# A nanobody against the helical face of RidA

The binder covers a mostly helical patch of the enamine deaminase RidA from Alphaproteobacteria. One helix offers charged and polar side chains, the loop before it forms one edge, and aliphatic and aromatic residues lie alongside.

Target sequence: MIEHLTFSDGPKRVGPFSHAVKSDTYLFVTGQMPTLENEPSKLVSNDIRDQTHQVIKNLSTVLKKSNVPWENIIFVRIYLVNFQDFDIVNKIYETYFSKDKLPARTCIGVTGLAVGASIEIDLIAKT

Starting nanobody (VHH): DVQLVESGGGLVQPGGSLRLSCAASESISSDDVMAWYRQGPGEQRELVAVIFPSGTTRYADSVKGRFTISRDNAKNMVYLLMSNLRPEDTAVYYCNRDLFSPWGQGTQVTVSS

Here is the predicted structure of the unmutated complex.
């Protein structure tokens, strides 16, 4: 059974996608930008540290509204416009996970992200 | 775990001011986000103010222009300066490193004539 999840009070969607898709026991969460919750064209700031926190908050909002615990995340993909940000993003990222429950992960450099963001993250969680 | 201890609450008249303090048990990284929340009687906890690593601040609409969040990383302190207080600001106020940290005891703010 496939459920397409959209939330009126979640991070604003600006294109043809759901906030998440639930398929049996998996939840696939759309990549989040470090945008303000009700302002999808406005970044929290230009600082990569602020952006990392904000994108994680936006993912957390989608998981909460999907009734999926944060600890159920199994796979994370991180997209960076400037790969020199890798170390500081990791430092912040690791504060959001238990050391013994780290998800699988891919982190890659890209040429650009929507809204002029420096970071985007998507994830898969187990329901 | 970082333990956070709130203080500075009390009884104050409408229009008054208070400064809340949040002391951390260990160093707060300058790369952390810090926030204040509040919970009124019979209500759920709500975000009041947040300060990001860059110094960027955000506020709930209900307190914008009246409250100021700040941090002193050298002292492991976070502050909430509350001015022009109203009865609806009555709540227990909590600081938190993020949504995933344990809650402290909070500090009670009561605004009444």

Residues are numbered sequentially along each chain, not by an antibody scheme. All structures and effects on binding are computed, reflecting a model's judgment of the interface rather than any measurement. Each design mutates the incumbent, the best binder so far, and is compared with it.

## CDR1 and CDR2 around the target's Asp50

Q: What does P53D+S54A do in CDR2?

A: The predicted effect is strongly negative. In the starting binder, Pro53 rests against the target's Arg49, Asp50 and His53, while Ser54 touches target Asp47 and hydrogen-bonds to Asp50 through side chain and backbone. The variant cannot be placed reliably. Adding a carboxylate near Asp50 or removing the hydroxyl could each be responsible.

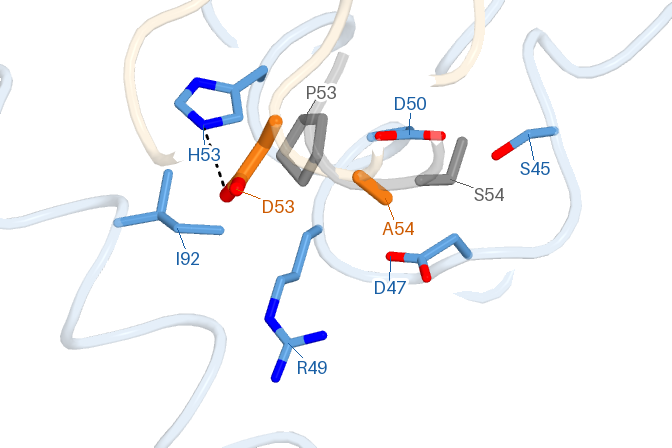
P53D+S54A near target Asp47, Arg49, Asp50 and His53, with old side chains gray, new ones orange and target residues blue. In every panel, a dashed line is a polar contact in that particular model; only those that persist from model to model count as bonds in the text.

Q: How does F52R+P53I fare?

A: It is a far poorer predicted binder. The binder's Phe52 lies across target Val44, Asp50 and His53, next to Pro53. With both rings replaced, no dependable pose emerges. They may form a firm surface that fits the helix, though their roles are not separated here.

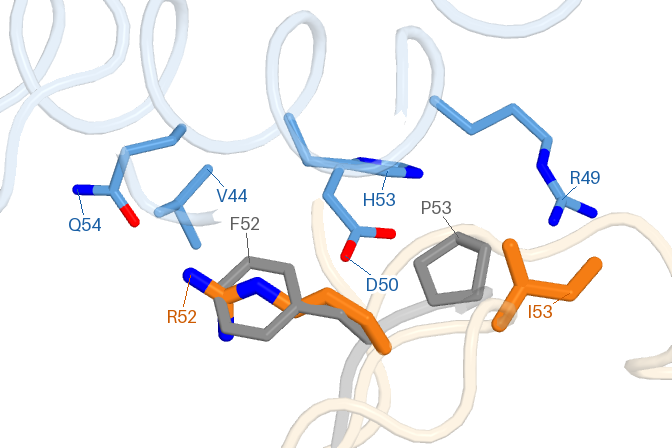
F52R+P53I, laid onto the earlier design's pose, beside target Val44, Arg49, Asp50 and His53.

Q: What happens with D31Q in CDR1?

A: The mutation is computed to be unfavorable. The binder's Asp31 forms salt bridges with target Arg49 and Lys91 and touches Ile88 and Ile92. Glutamine hydrogen-bonds to Arg49 and keeps the Ile88 contact and a backbone bond to target His53, but loses Lys91 and Ile92. A neutral amide seems an incomplete substitute for the charge.

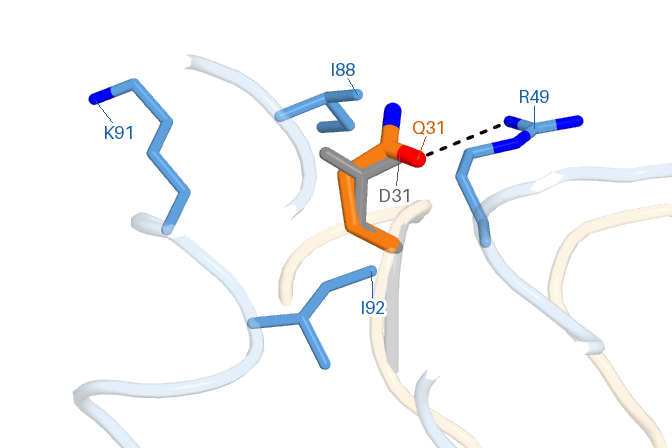
D31Q among target Arg49, Ile88, Lys91 and Ile92.

Q: What about V33I+F52L?

A: This design is much less likely to bind, by the model. The binder's Ile33 touches target His53 as valine did, but Leu52 reaches only Asp50, giving up target Val44 and His53. The binder's Ser29 gains a hydrogen bond to target Lys91. Losing the broad aromatic ring is a plausible cause, although the larger residue at 33 may contribute.

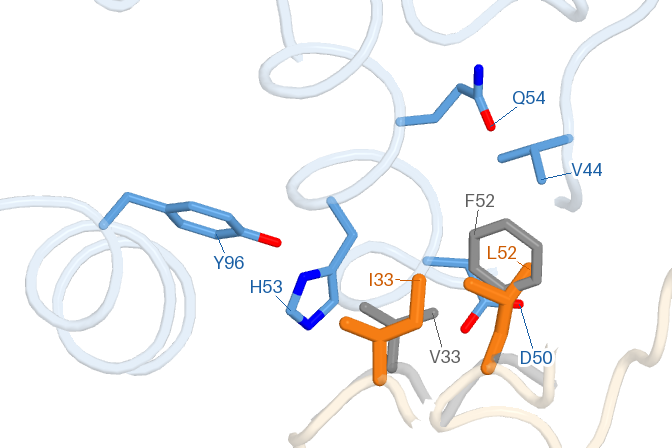
V33I+F52L facing target Val44, Asp50 and His53.

## The loops spanning the target's Asp47 to Tyr96

Q: What comes of S30D+D98G, in CDR1 and CDR3?

A: The pair is computed to be favorable and becomes the incumbent. Binder position 30 only grazes target Arg49, before and after. Asp98 lay against target Tyr96, which glycine hardly reaches. The contacts do not explain the gain, and neither mutation can be credited alone.

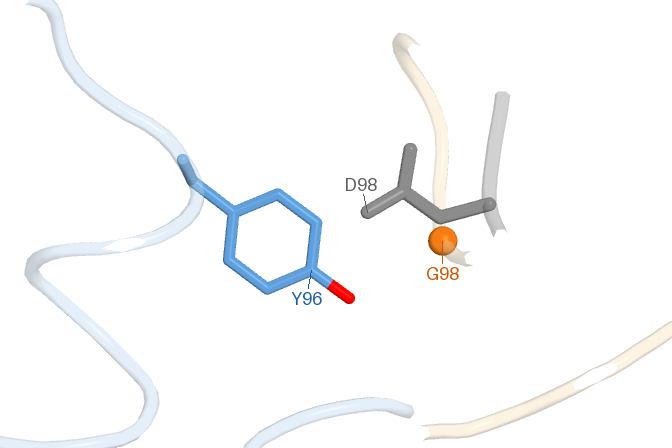
D98G beside target Tyr96.

Q: How does S54M compare?

A: It is expected to reduce affinity sharply. Methionine lacks the hydroxyl that the binder's Ser54 offers target Asp50, and the model finds no convincing complex. A long nonpolar chain probably suits this acidic spot poorly.

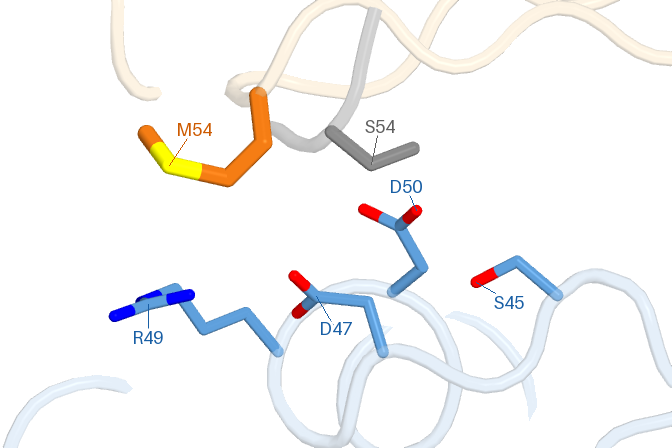
S54M near target Ser45, Asp47, Arg49 and Asp50.

Q: And S54L?

A: The predicted effect is strongly negative. Leucine is branched and has no side-chain hydrogen-bond donor for target Asp50. The pose becomes uncertain, perhaps because bulk beside target Asp47 and Asp50 also disturbs the loop's backbone bond.

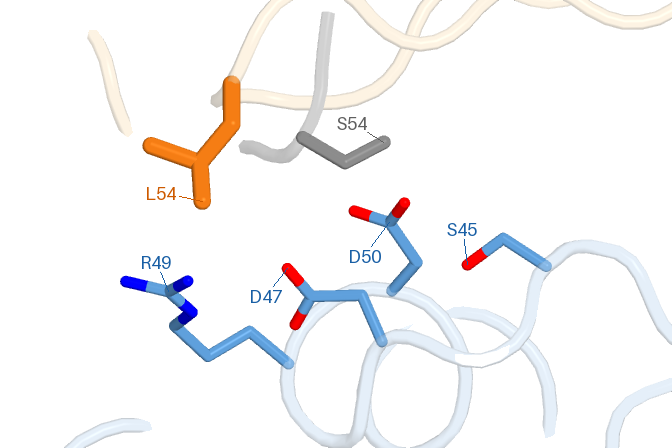
S54L beside target Asp47, Arg49 and Asp50.

Q: What does D31G do?

A: It gives a poorer predicted binder. Glycine retains the backbone hydrogen bond to target His53, but the salt bridges to Arg49 and Lys91 and the contacts with Ile88 and Ile92 vanish. Together with the glutamine result, this suggests that the binder's carboxylate matters.

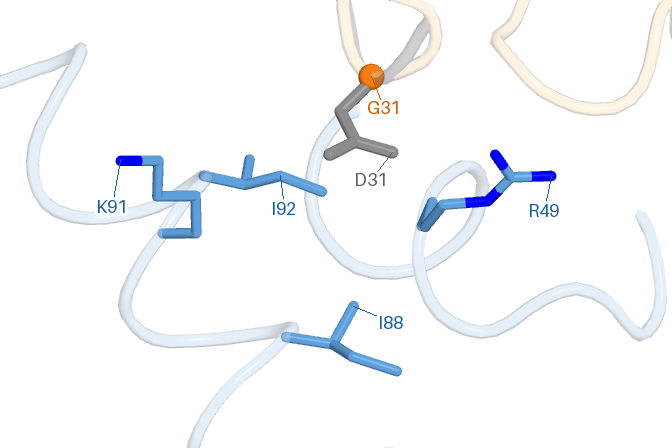
D31G near target Arg49, Ile88, Lys91 and Ile92.

Q: What follows from S54Y?

A: Binding is far less likely, by the model, and no trustworthy pose results. Tyrosine has a hydroxyl, but carries it at the end of a large ring. Target Asp50 apparently needs a donor close to the binder's backbone, where serine holds it.

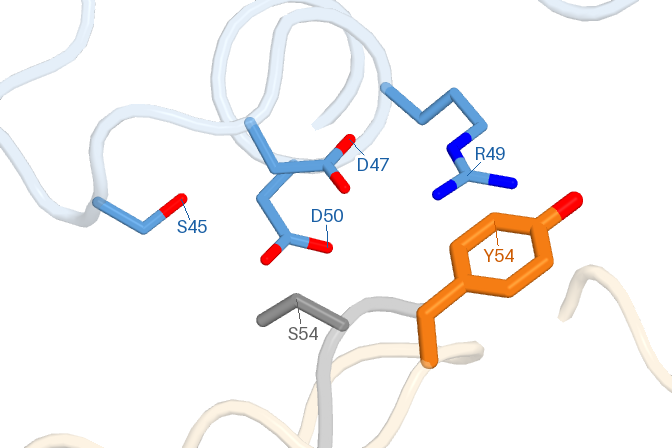
S54Y near target Ser45, Asp47 and Asp50.

## CDR3 and CDR1 near the target's His53

Q: What is the effect of L99S+F100P?

A: The predicted effect is about neutral, so the incumbent stays. The binder's Leu99 touches target Ile56, Lys57 and Tyr96, and Phe100 meets target Trp70 and Tyr96. In the variant, Ser99 touches Thr95 instead, and Pro100 keeps only Tyr96. The contacts leave unclear why shedding so much nonpolar surface costs so little.

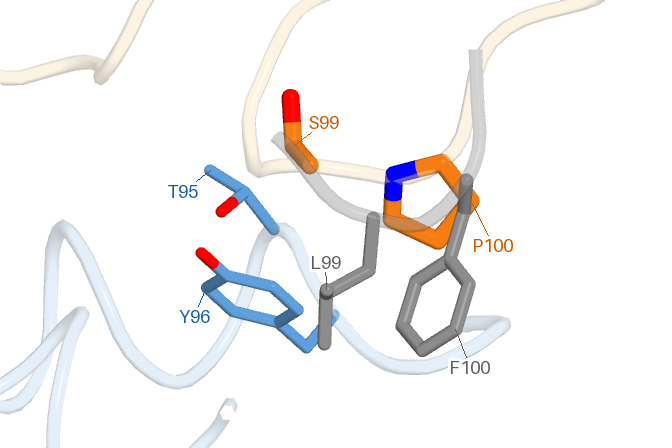
L99S+F100P near target Thr95 and Tyr96, with the old binder laid onto the new pose.

Q: And L99Y+F100Y at the same positions?

A: Predicted binding is essentially unchanged, and the pair is not kept. The binder's Tyr99 trades target Ile56 for His53 while keeping Lys57 and Tyr96. Tyr100 retains target Trp70 and Tyr96 and adds a hydrogen bond to Ser60. That bond may only repay the cost of taking hydroxyls out of water.

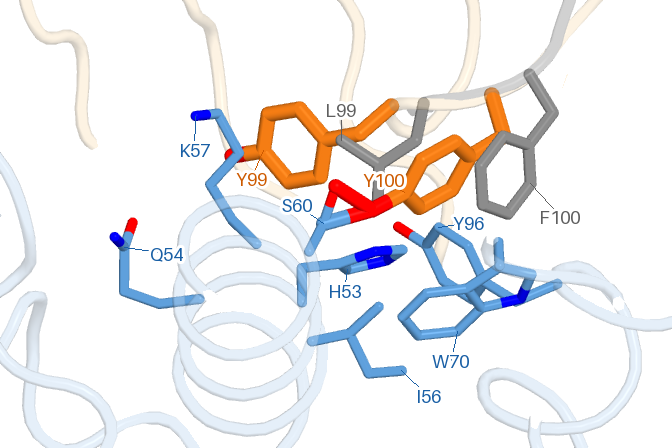
L99Y+F100Y among target His53, Ile56, Lys57, Ser60, Trp70 and Tyr96.

Q: What does D32S change in CDR1?

A: It is computed to be roughly neutral and is not carried forward. Aspartate and serine alike merely brush target His53. Unlike the binder's neighboring Asp31, this acid has no salt bridge to the target to lose.

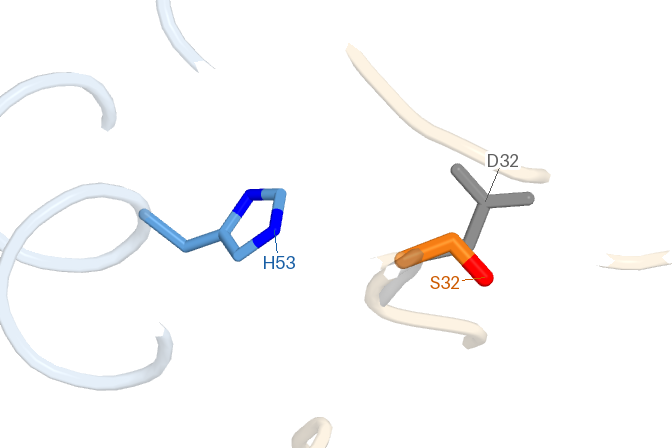
D32S beside target His53.

Q: How does L99F fare?

A: It is a better predicted binder and takes over as incumbent. The binder's Phe99 lies against target His53 and Lys57, leaving Ile56 and Tyr96. Its neighbors adjust: Phe100 picks up target Ile56 and Ser60, and the Gly98 backbone hydrogen-bonds to Tyr96. The gain may come from this reseating of CDR3 as much as from the ring.

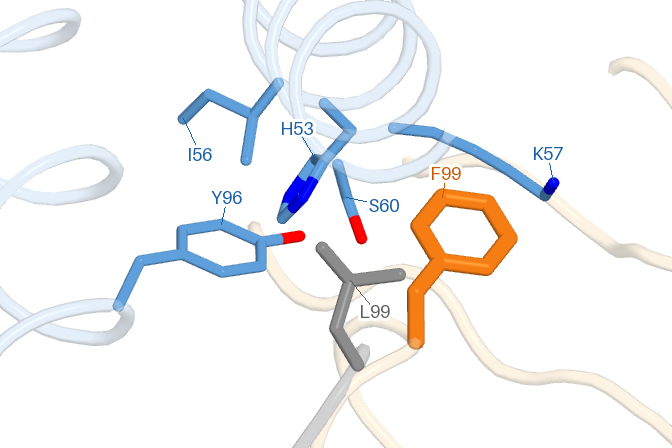
L99F among target His53, Ile56, Lys57, Ser60 and Tyr96.

## The CDR2 turn

Q: What happens with P53L?

A: It is computed to be highly unfavorable. The binder's proline fitted against target Arg49, Asp50 and His53, whereas the leucine variant has no credible pose. This isolates position 53, and suggests that proline's compact shape or backbone restraint matters more than nonpolar character.

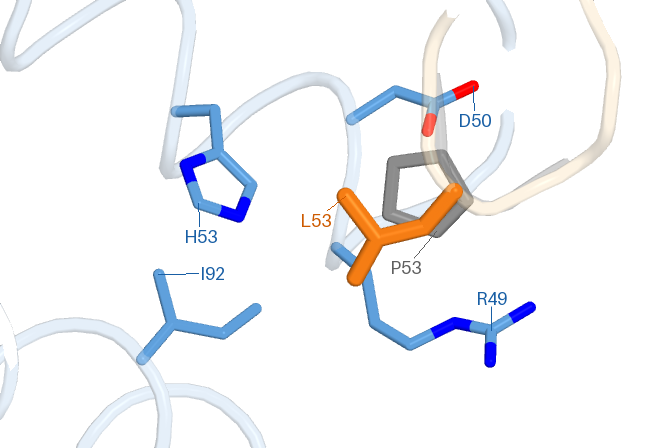
P53L near target Arg49, Asp50 and His53.

Q: What about S54R?

A: A large drop in affinity is expected. The binder's Arg54 forms a salt bridge with target Asp47, but it brings positive charge close to target Arg49, and the hydrogen bonds from this position to Asp50 disappear. As with the other bulky replacements, losing serine's close fit seems the likeliest cause.

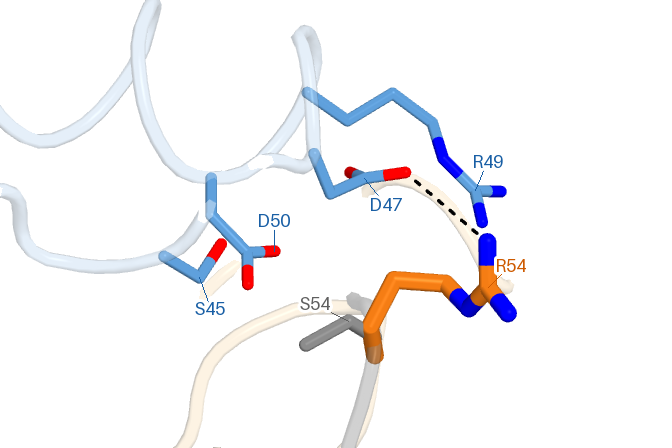
S54R among target Asp47, Arg49 and Asp50.

## The loops beside the target's Lys57 and Tyr96

Q: What does D32R+G98I do?

A: The predicted effect is strongly negative. The binder's Asp32 only skimmed target His53, and Gly98 bonded to Tyr96 through its backbone. The variant cannot be positioned with confidence. Either a long cation in CDR1 or a branched side chain in CDR3 could be disruptive.

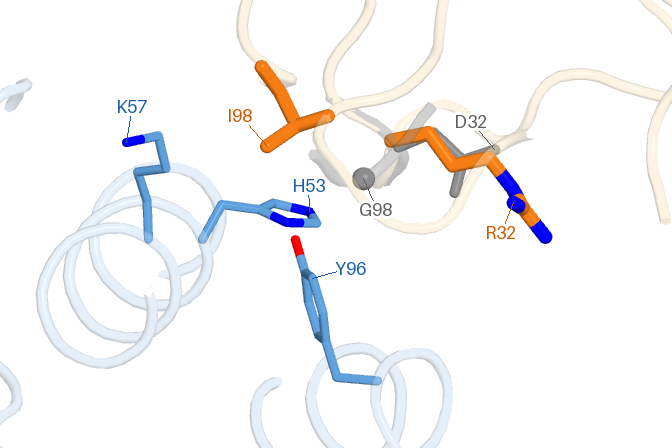
D32R+G98I near target His53, Lys57 and Tyr96.

Q: How does G98N compare?

A: It is expected to enhance affinity and becomes the incumbent. The binder's Asn98 keeps the backbone bond to target Tyr96, rests against that residue and adds a hydrogen bond to Thr95, although binder Phe100 loses target Ile56. A small neutral amide seems well matched to this polar spot.

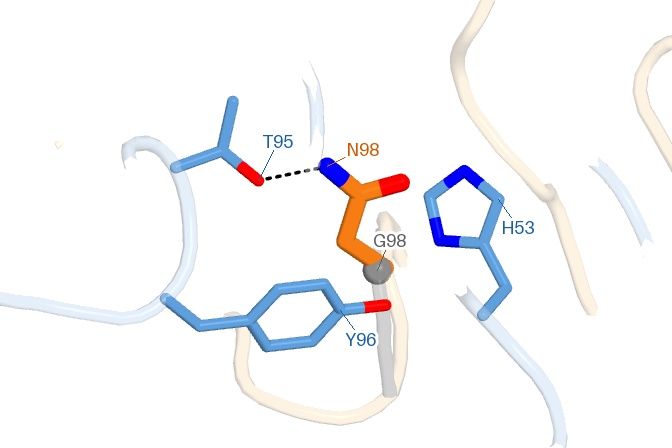
G98N beside target His53, Thr95 and Tyr96.

Q: What comes of F99D?

A: The design is less likely to bind, by the model. The binder's Asp99 makes a salt bridge with target Lys57 but gives up the ring's contact with His53. Hydrogen bonds from binder Thr56 to target Asp50 and from the Asn98 backbone to target Tyr96 also go. The ion pair apparently does not offset these wider losses.

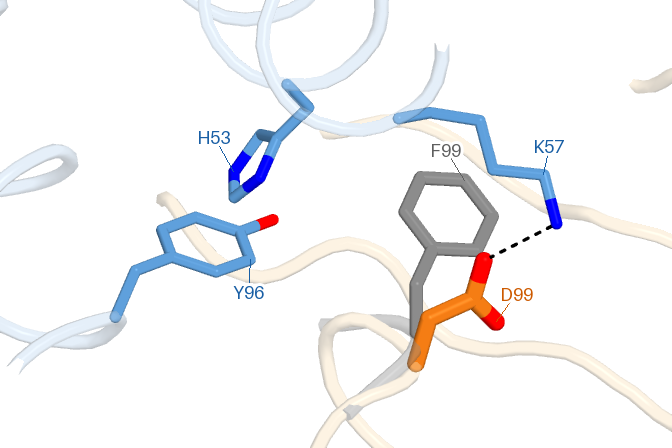
F99D near target His53, Lys57 and Tyr96.

## The whole interface

The best design carries S30D+D98N+L99F relative to the start, with position 98 changed by way of glycine. It is a far better predicted binder than the starting nanobody, and its interface is modelled with confidence.

Final sequence: DVQLVESGGGLVQPGGSLRLSCAASESISDDDVMAWYRQGPGEQRELVAVIFPSGTTRYADSVKGRFTISRDNAKNMVYLLMSNLRPEDTAVYYCNRNFFSPWGQGTQVTVSS

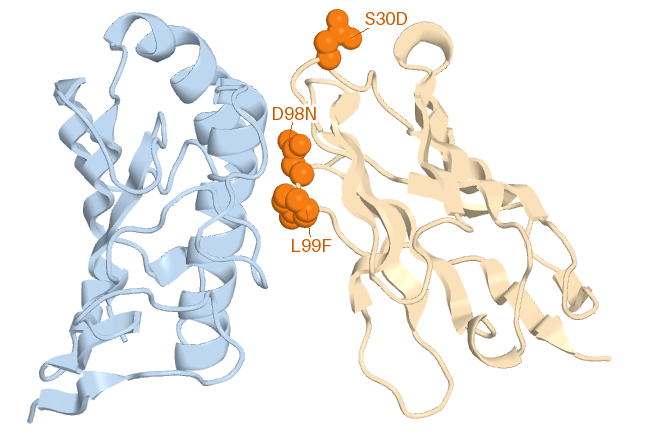
The final complex, with the target pale blue, the binder pale orange and side chains that differ from the start as orange spheres.

Against this target, the predictions favor keeping the binder's Phe52, Pro53 and Ser54 around target Asp50, with rings against the helix and a small hydroxyl donor for the acid. They also favor aspartate at binder position 31, between target Arg49 and Lys91. In CDR3 they prefer asparagine at 98, beside target Thr95 and Tyr96, and phenylalanine at 99, against target His53 and Lys57. Binder position 100 appears more tolerant, and 32 accepts serine.

The predictions argue against bulk at binder position 54, replacing Pro53, removing the charge at 31 and placing an acid at 99. Here, a new salt bridge is not predicted to pay when it displaces existing packing and hydrogen bonds.